# Editing a nanobody against a clostridial DUF7716 protein

The target is a DUF7716 domain-containing protein from Clostridia: MIKDKSCLFKDIIEDMKNIYLEFGDEKLIEDDDWCIYTVEEKLEPDTECYVFDYPDYDDETGEEILPEYAVKHQMKCVTTCEALQDVIANSLSQRSDLTVEQLIDAVNYYFDKIAFMEF

The starting binder is a nanobody, numbered sequentially along its chain: QVQLVESGGGLVQAGGTLKLSCAASGSIFFYESLAWYRQAPGKQRELVASITRAGRTKYADSVKGRFTISKDNAENTLYLRMNSLKPEDTAVYYCKAEMWRNRGVKFYWGQGTQVTVSS

Modelled complex:
């Protein structure tokens, strides 16, 4: 995933879908160490997202240190690459012809229900 | 408040075995990911191994084949079995949890347990 750049949530999901379908699960999880940051409360297809590293850790206070750009723009870490990878792999293992919109539905279902959507 | 308590560290000879435990407050079913990190003196904290709610694991190249991450949802405990220990494995080992909270992801860290491997 390209870091430090604005993108739409649907484009992130489409890239992950294409990696999984062409190269499989092992290749999907190799693209790691990133999180999605946004100001939005919901992740919809056209939600503007930024991809940055995981929050850092302050050795003295033990508190998270968000990426500087996310702090400046009052963004939150809304999901990790691991969570998205789990949902994408689970969904596409059920049906390989799922659309990006169906995968986004599965992502939101997963966060709301703490369960994988069935297809 | 999520609380994570590591145990099982200590002094061991090279080639030896240790098993670390991380006891979590509350049900670990709700944690998207659990992980072990380590920090040697003068170095940055690095990922050792992680396991997601779905059971997907990832290992640092330096520990593959020697370390095994696992969890027990009934006991709310994360484990790291470390075999064939080397002096370069000497570090403080930290438990980390990822949990969804308030429209976002929150990260929690334990206080760490020292592992010292003598040559």
């Amino acid at each position: 995933m390209i870091k430090d750049k604005s993108c739409l949530f649907k484009d992130i999901i489409e890239d992950m879908k294409n990696i999984y379908l062409e190269f499989g699960d092992e290749k999907l999880i190799e693209d790691d160490d990133w999180c999605i940051y946004t100001v939005e409360e919901k992740l919809e297809p056209d939600t503007e997202c930024y991809v940055f590293d995981y929050p850092d850790y302050d050795d003295e206070t033990g508190e998270e240190i968000l990426p500087e750009y996310a702090v400046k723009h009052q963004m939150k870490c809304v999901t990790t690459c691991e969570a998205l990878q789990d949902v994408i792999a689970n969904s596409l293992s059920q049906r390989s012809d799922l659309t990006v919109e169906q995968l986004i539905d599965a992502v939101n279902y997963y966060f709301d229900k703490i369960a994988f959507m069935e297809f | 408040q999520v609380q994570l308590v590591e145990s099982g560290g200590g002094l061991v000879q090279a080639g030896g075995t240790l098993k670390l435990s991380c006891a979590a407050s509350g049900s670990i079913f709700f944690y998207e990911s659990l992980a072990w990190y380590r920090q040697a003196p003068g170095k940055q904290r690095e990922l050792v191994a992680s396991i997601t709610r779905a059971g997907r694991t990832k290992y640092a190249d330096s520990v593959k084949g020697r370390f095994t991450i696992s969890k027990d949802n009934a006991e709310n405990t994360l484990y790291l079995r470390m075999n064939s220990l080397k002096p370069e494995d000497t570090a403080v080992y930290y438990c980390k949890a990822e949990m969804w909270r308030n429209r976002g992801v929150k990260f929690y860290w334990g206080q760490g347990t020292q592992v010292t491997v003598s040559s």

All structures here are models, and all effects on binding are predicted from them rather than measured.

## Trial 1

The binder receives K58D, K96P and F107R. In CDR2, K58 forms a salt bridge with the target's D32. In CDR3, K96 grazes the target's Y54, while F107 rests against Y54, P55, E64, C77 and T80. Adding these edits should make binding much weaker, so the starting design remains the reference for comparison. The model finds no reliable arrangement. Charge reversal, a backbone-restricting proline and loss of an aromatic ring could each contribute.

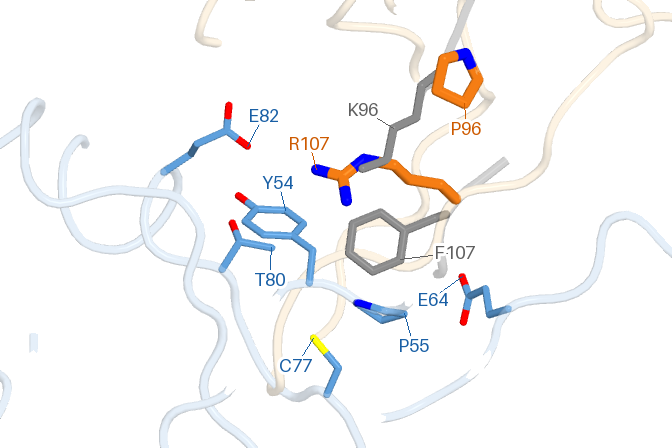
F107R and K96P, overlaid on the reference pose near target Y54, P55, E64 and T80, with old side chains gray, new ones orange and target residues blue. These views use one predicted model apiece and draw its polar contacts as dashes; a bond that most other predictions lack is treated as absent in the text.

## Trial 2

The edits are R56H and F107Y. The binder's R56, in CDR2, forms salt bridges with the target's helical D25 and D86, and F107 fills the site just described. Once both are made, the predicted interaction is severely undermined, and the placement becomes uncertain. Histidine is shorter and mostly neutral, so it probably cannot bridge both acids. Tyrosine's hydroxyl may also fit poorly.

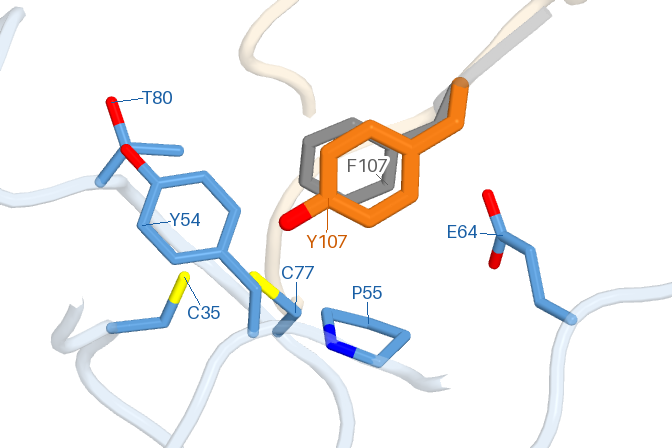
F107Y, overlaid on the reference pose near target Y54, P55, E64 and C77.

## Trial 3

Next come E32V and W100L. The binder's E32, in CDR1, touches the target's A83 and hydrogen-bonds to Y110, but lies near the similarly charged D86. W100, in CDR3, leans on the target's Y110 and F111. This pair in the binder greatly strengthens predicted binding and gives the new reference.

V32 still touches the target's Y110, L100 reaches I114 as well as both rings, and the binder's A54 backbone gains a hydrogen bond to D86. Relief of charge repulsion and a better hydrophobic fit are plausible, inseparable causes.

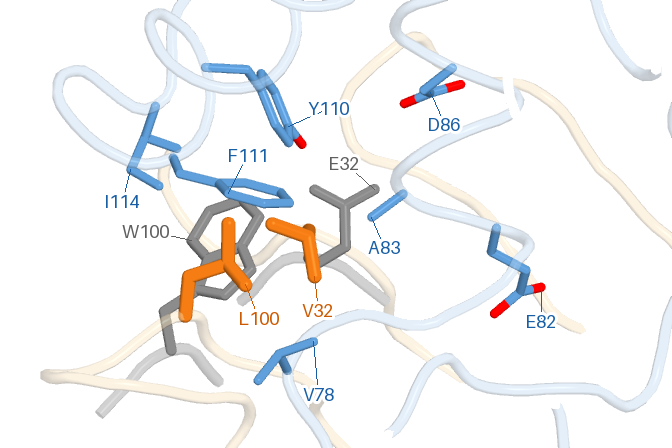
W100L and E32V beside target D86, Y110, F111 and I114.

## Trial 4

CDR2 receives S50E, A54V, R56K and T57S. S50 hydrogen-bonds to the target's E82, A54 meets D86 and F116, R56 bridges D25 and D86, and T57 skims I29. These edits should make binding far weaker. No dependable complex emerges. Glutamate would put one acid beside another, and lysine lacks arginine's broad hydrogen-bonding head.

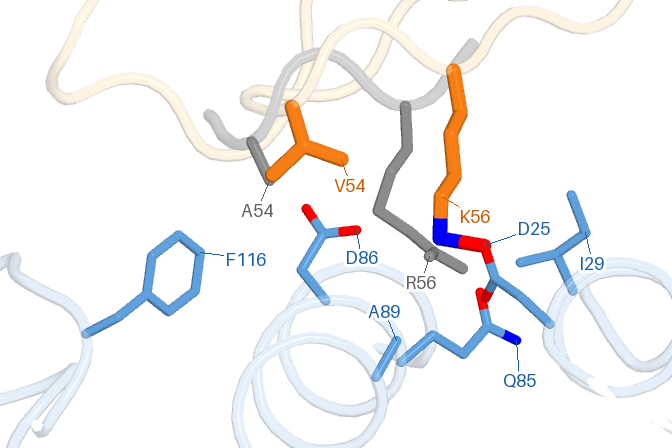
R56K and A54V near target D25, I29, D86 and F116.

## Trial 5

The edits are A54R, L100I and R103Y. A54 adjoins the target's D86 and F116, L100 covers Y110, F111 and I114, and R103, in CDR3, pairs with E41. With these in place, the predicted interaction is badly weakened.

R54 forms salt bridges with the target's D25 and D86, I100 trades I114 for T79 and A83, and Y103 meets E41, K42, N108 and F111. However, the binder shifts and loses its hydrogen bonds to E82. The new contacts apparently cannot pay for that displacement.

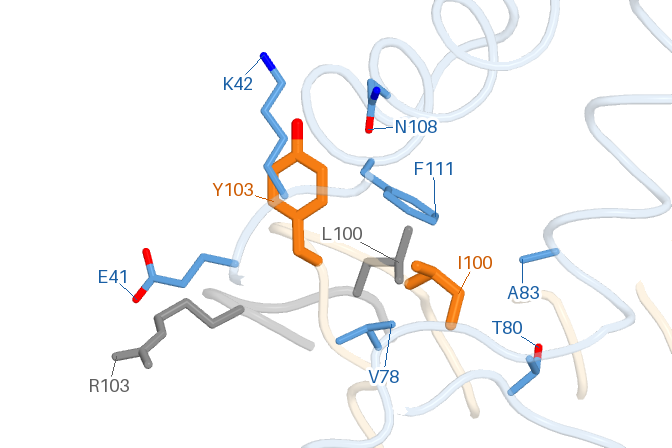
L100I and R103Y near target E41, A83, N108 and F111.

## Trial 6

This trial combines R53V, T57S and G104A. R53, in CDR2, lies along the target's Y110 and I114 and hydrogen-bonds to the I114 backbone. T57 brushes I29, and G104, in CDR3, brushes C77 and V78. The combination weakens predicted binding.

A104 reaches the target's K76 and S57 has no lasting contact, while V53 retains only Y110. Valine probably lacks the reach and hydrogen-bond donors that suit position 53.

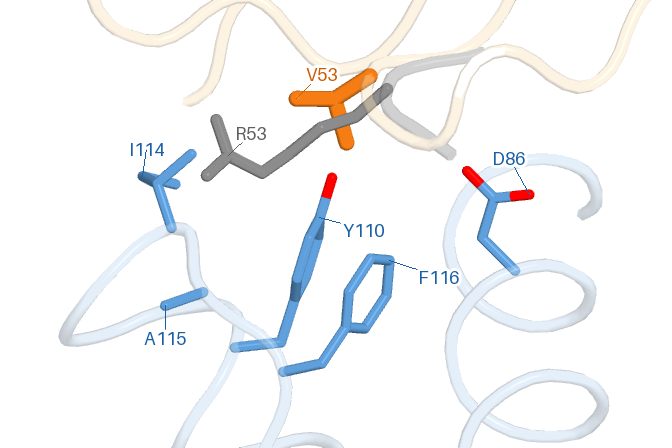
R53V near target D86, Y110 and I114.

## Trial 7

The binder receives F30R, R53K and V105A. F30, in CDR1, touches the target's I114, as does R53. V105, in CDR3, lies along the target's C77–T80 strand, with a backbone hydrogen bond to C77. Adding these should make binding much weaker.

R30 hardly reaches I114, and K53 loses the hydrogen bond to its backbone. A105 keeps the backbone pairing but touches only C77. The binder's hydrogen bonds to the target's E82 also vanish, so several losses probably add up.

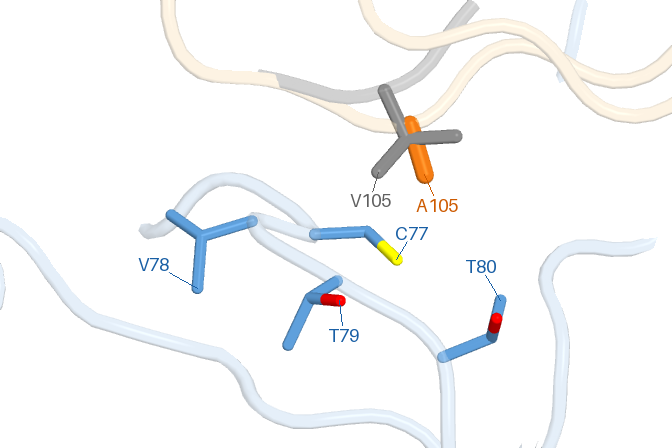
V105A beside target C77, V78, T79 and T80.

## Trial 8

F30R is paired with R56L, replacing a ring against the target's I114 and the arginine between D25 and D86. Once these edits are made, the predicted interaction is severely undermined. The binder has no convincing placement, plausibly because leucine offers two acids neither charge nor hydrogen bonds.

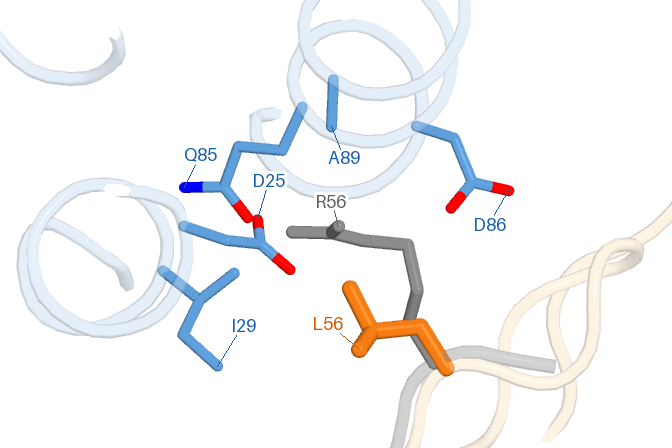
R56L, overlaid on the reference pose near target D25, I29 and D86.

## Trial 9

Now F30R accompanies E98D. F30 touches the target's I114, and E98, in CDR3, hydrogen-bonds to T80 while sitting near the acidic E82. This pair sharply weakens predicted binding.

The binder shifts, R30 finds no stable partner, and its hydrogen bonds to the target's E82 disappear. The shorter D98 loses T80 but stays near E82, apparently keeping the repulsion without the compensation.

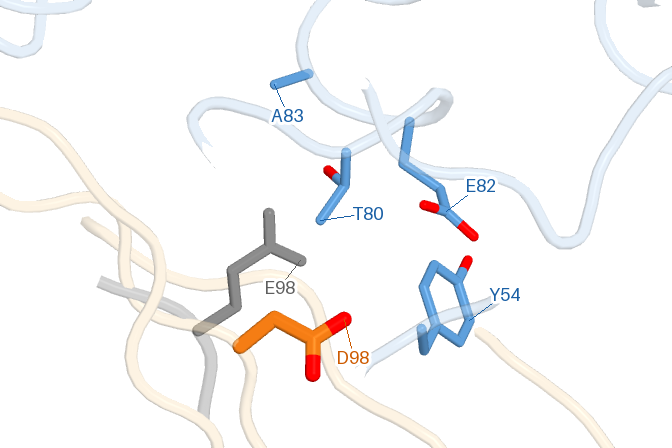
E98D near target Y54, T80 and E82.

## Trial 10

The edits are F30D, R53I, L100F and R103K. F30, R53 and L100 share the target's patch around Y110 and I114, while R103 pairs with E41. Together they should make binding weaker.

F100 keeps leucine's partners, but D30 only grazes the target's I114, I53 retains just Y110, and K103 loses the salt bridge. Thinner coverage of the patch is one likely cost.

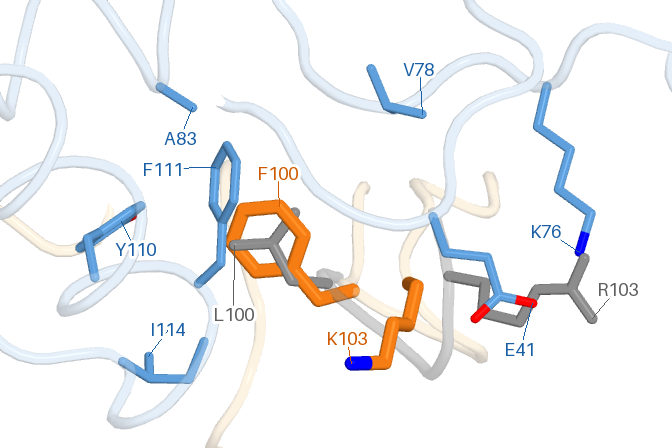
L100F and R103K near target E41, Y110, F111 and I114.

## Trial 11

A54V and F107W enlarge two binder residues. A54 meets the target's D86 and F116, and F107 touches Y54, P55, E64 and T80. With both made, the predicted interaction is weakened.

V54 keeps the target's F116 but loses the backbone bond to D86. W107 gains C77 but gives up Y54 and T80, and salt bridges to D32 and E41 disappear. Extra bulk may disturb the fit at either site.

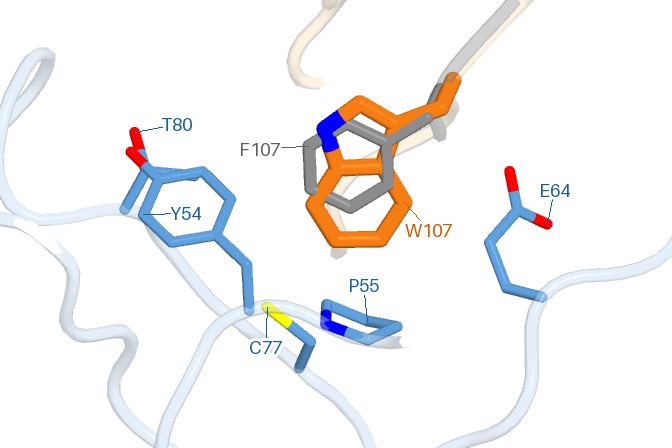
F107W near target Y54, P55, E64, C77 and T80.

## Trial 12

The binder receives F30R, S33R, R103G and G104E. F30 touches the target's I114, S33 in CDR1 hydrogen-bonds to E82, R103 pairs with E41, and G104 skims C77 and V78. These edits leave predicted binding about as it is, and are not carried forward.

R30 keeps I114, while R33 and E104 form salt bridges with the target's E82 and K76. Losing the E41 bridge and the binder's E98 bond to T80 may offset those gains.

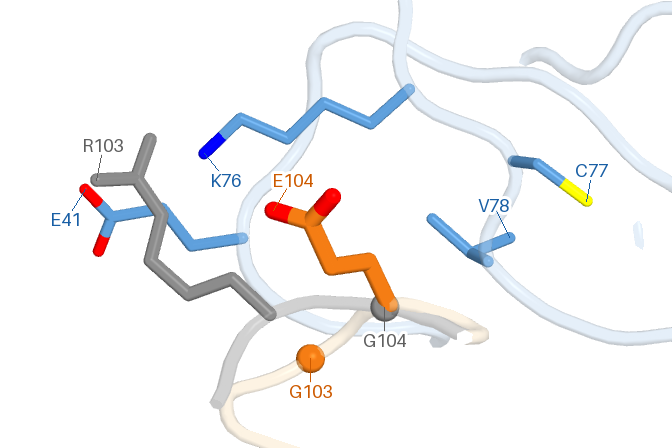
R103G and G104E near target E41, K76, C77 and V78.

## Trial 13

The edits are R56N, R103A, V105P and F107L. The arginines hold the target's D25, D86 and E41, V105 pairs with the C77 backbone, and F107 lies against Y54 and P55. Adding these should make binding far weaker. No trustworthy complex forms. Two positive charges and a ring are gone, and proline lacks the backbone NH used in strand pairing.

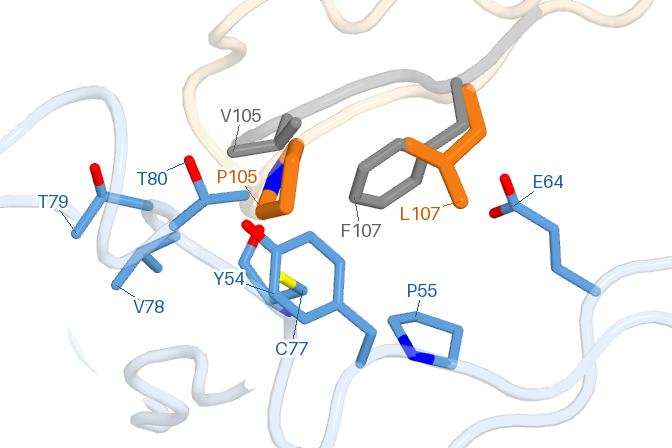
V105P and F107L, overlaid on the reference pose near target Y54, P55, C77 and T80.

## Trial 14

F30L and R53S alter two binder residues that touch the target's I114, with R53 also lying against Y110. Once they are made, the predicted interaction is weakened.

L30 preserves the I114 contact. S53 hydrogen-bonds to Y110 but no longer reaches I114, and the binder's A54 loses its bond to the target's D86. Shortening residue 53 again looks costly.

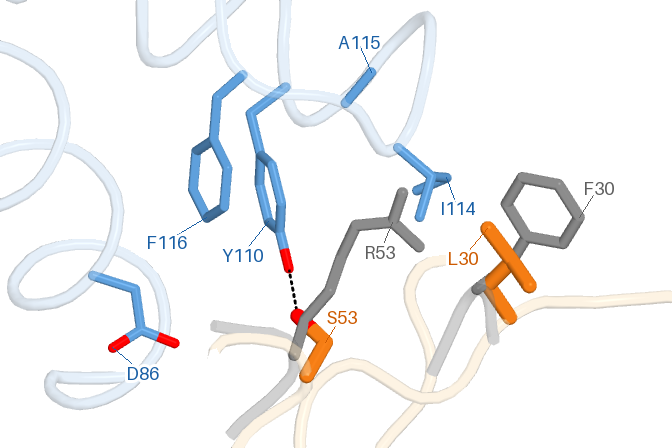
R53S and F30L near target D86, Y110 and I114.

## Trial 15

This trial combines F30P, V105L and F107L. F30 touches the target's I114, V105 follows the C77–T80 strand, and F107 sits by Y54 and P55. The combination greatly weakens predicted binding, and the binding mode is unresolved. Hydrophobicity alone seems insufficient: leucine could crowd the strand or fail to replace a flat ring, and proline could distort CDR1.

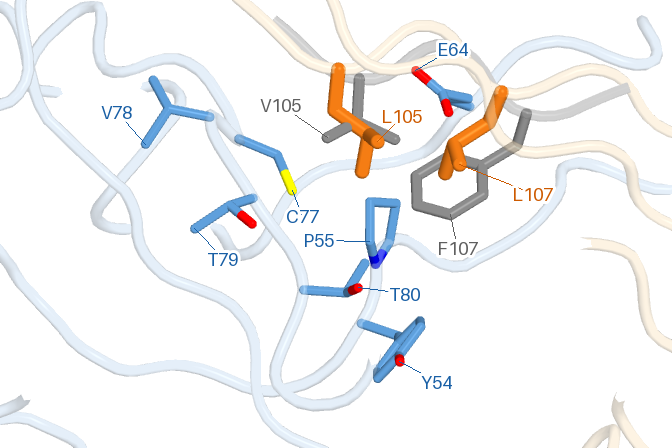
V105L and F107L near target Y54, P55, C77 and T80.

## Trial 16

The edits are V32M, S33K, R53I and V105T. V32 touches the target's Y110, S33 bonds to E82, R53 spans Y110 and I114, and V105 pairs with C77. These should make binding much weaker. The model cannot place the binder reliably, so contacts offer no explanation, although losing R53 fits the earlier pattern.

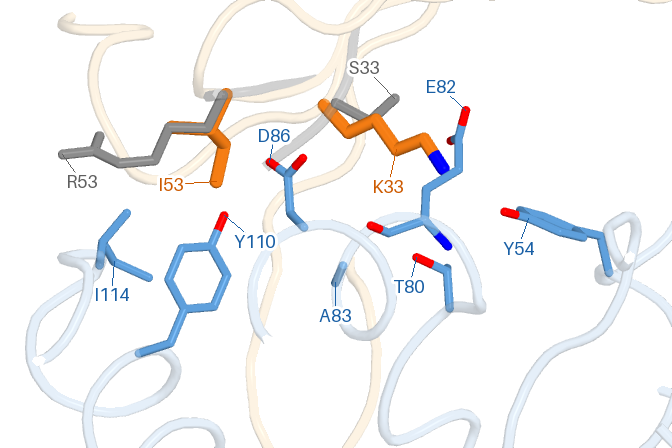
R53I and S33K, overlaid on the reference pose near target E82, D86, Y110 and I114.

## Trial 17

The binder receives Y31I, S33R, G104R and V105A. Y31, in CDR1, has no lasting target contact. S33 bonds to the target's E82, while G104 and V105 run along the strand around C77. Once these are made, the predicted interaction is strengthened, and this design becomes the reference.

R33 forms a salt bridge with the target's E82, R104 lies against K76, and A105 keeps the backbone pairing. I31 remains uninvolved, and the binder's E98 lets go of T80. The E82 bridge is a plausible contributor, though it brought no net gain in trial 12.

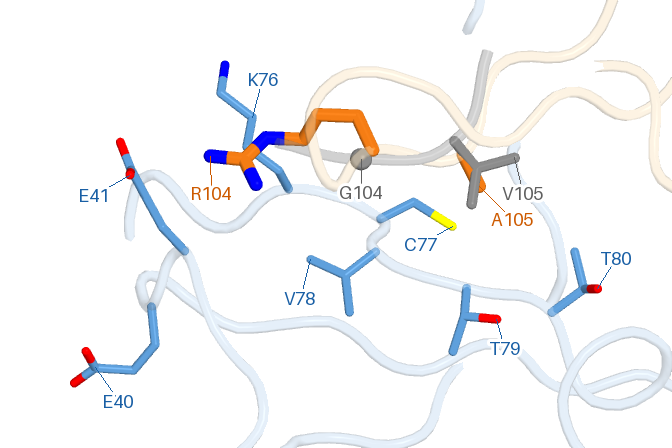
V105A and G104R beside target K76, C77, V78 and T79.

## Trial 18

The edits are F29D, F30R and E98D. Both CDR1 phenylalanines touch the target's I114, and E98 sits near E82. These edits strengthen predicted binding and give the new reference.

D29 only brushes I114, but R30 keeps that contact and hydrogen-bonds to the backbone of the target's F111 and D112. D98 remains near E82. F30R and E98D fared badly in trial 9, so context matters: here there is no T80 bond left to lose, and the binder's R33 may steady the pose.

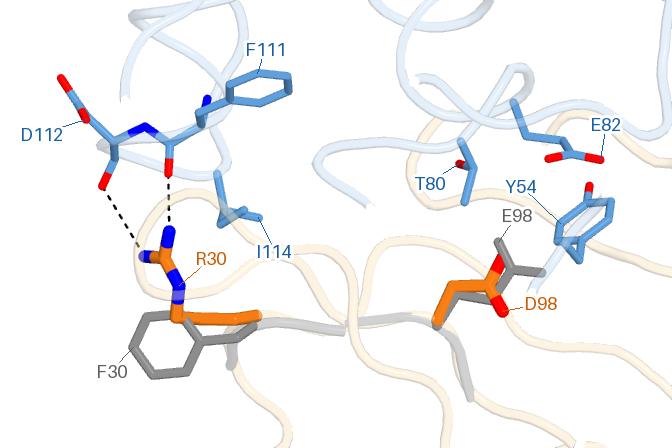
F30R and E98D near target E82, F111, D112 and I114.

## Trial 19

The edits are T52S, K58V and D98Y. In CDR2, T52 hydrogen-bonds to the target's D86, while K58 bonds to the I29 backbone and pairs with D32. D98 lies near E82. Adding these should make binding far weaker.

S52 only grazes D86, V58 loses both partners, and Y98 meets the target's Y54. The binder's R33 also loses its bridge to E82. These polar losses probably outweigh removing one unfavorable charge.

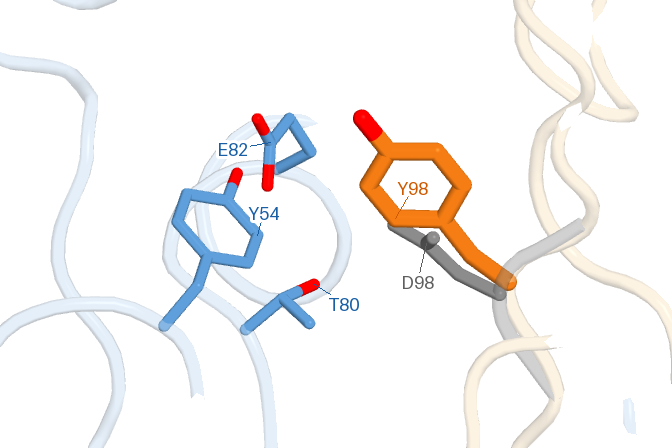
D98Y near target Y54, T80 and E82.

## What this target wants

The best design comes from trial 18, carrying the edits of trials 3, 17 and 18. It is predicted to bind far better than the start, with a confidently modelled interface: QVQLVESGGGLVQAGGTLKLSCAASGSIDRIVRLAWYRQAPGKQRELVASITRAGRTKYADSVKGRFTISKDNAENTLYLRMNSLKPEDTAVYYCKADMLRNRRAKFYWGQGTQVTVSS

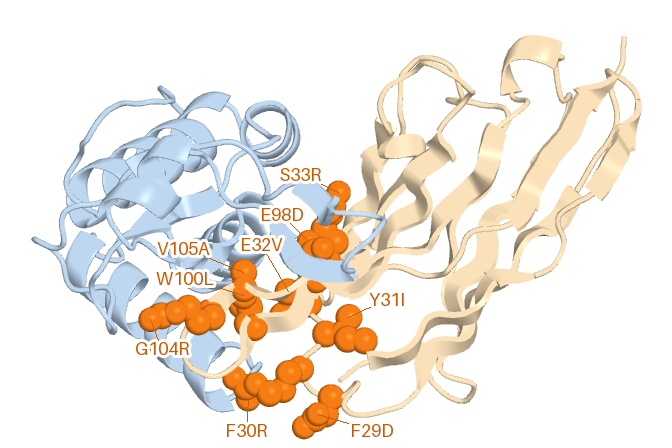
The final complex, with the target pale blue, the binder pale orange and side chains that differ from the start as orange spheres.

Edits always came in groups, so individual preferences are inferences. The predictions favor positive side chains facing the target's acids: the binder's R56 at D25 and D86, R33 at E82, and K58 at D32, with T52 and the A54 backbone also bonding to D86.

On the target's Y110, F111 and I114, they favor modest hydrophobic residues at binder positions 32 and 100. Long arginines at 53 and, in the final context, 30 add hydrogen bonds to the target backbone. In CDR3, they favor alanine or valine at 105, pairing with the target's C77, and phenylalanine at 107 against Y54 and P55.

They disfavor replacing the binder's R53, R56 or F107, since every variant doing so fared worse, even with a similar side chain. They also caution against acids at binder positions 32, 50 and 58, extra bulk at 54, and prolines in the contact loops.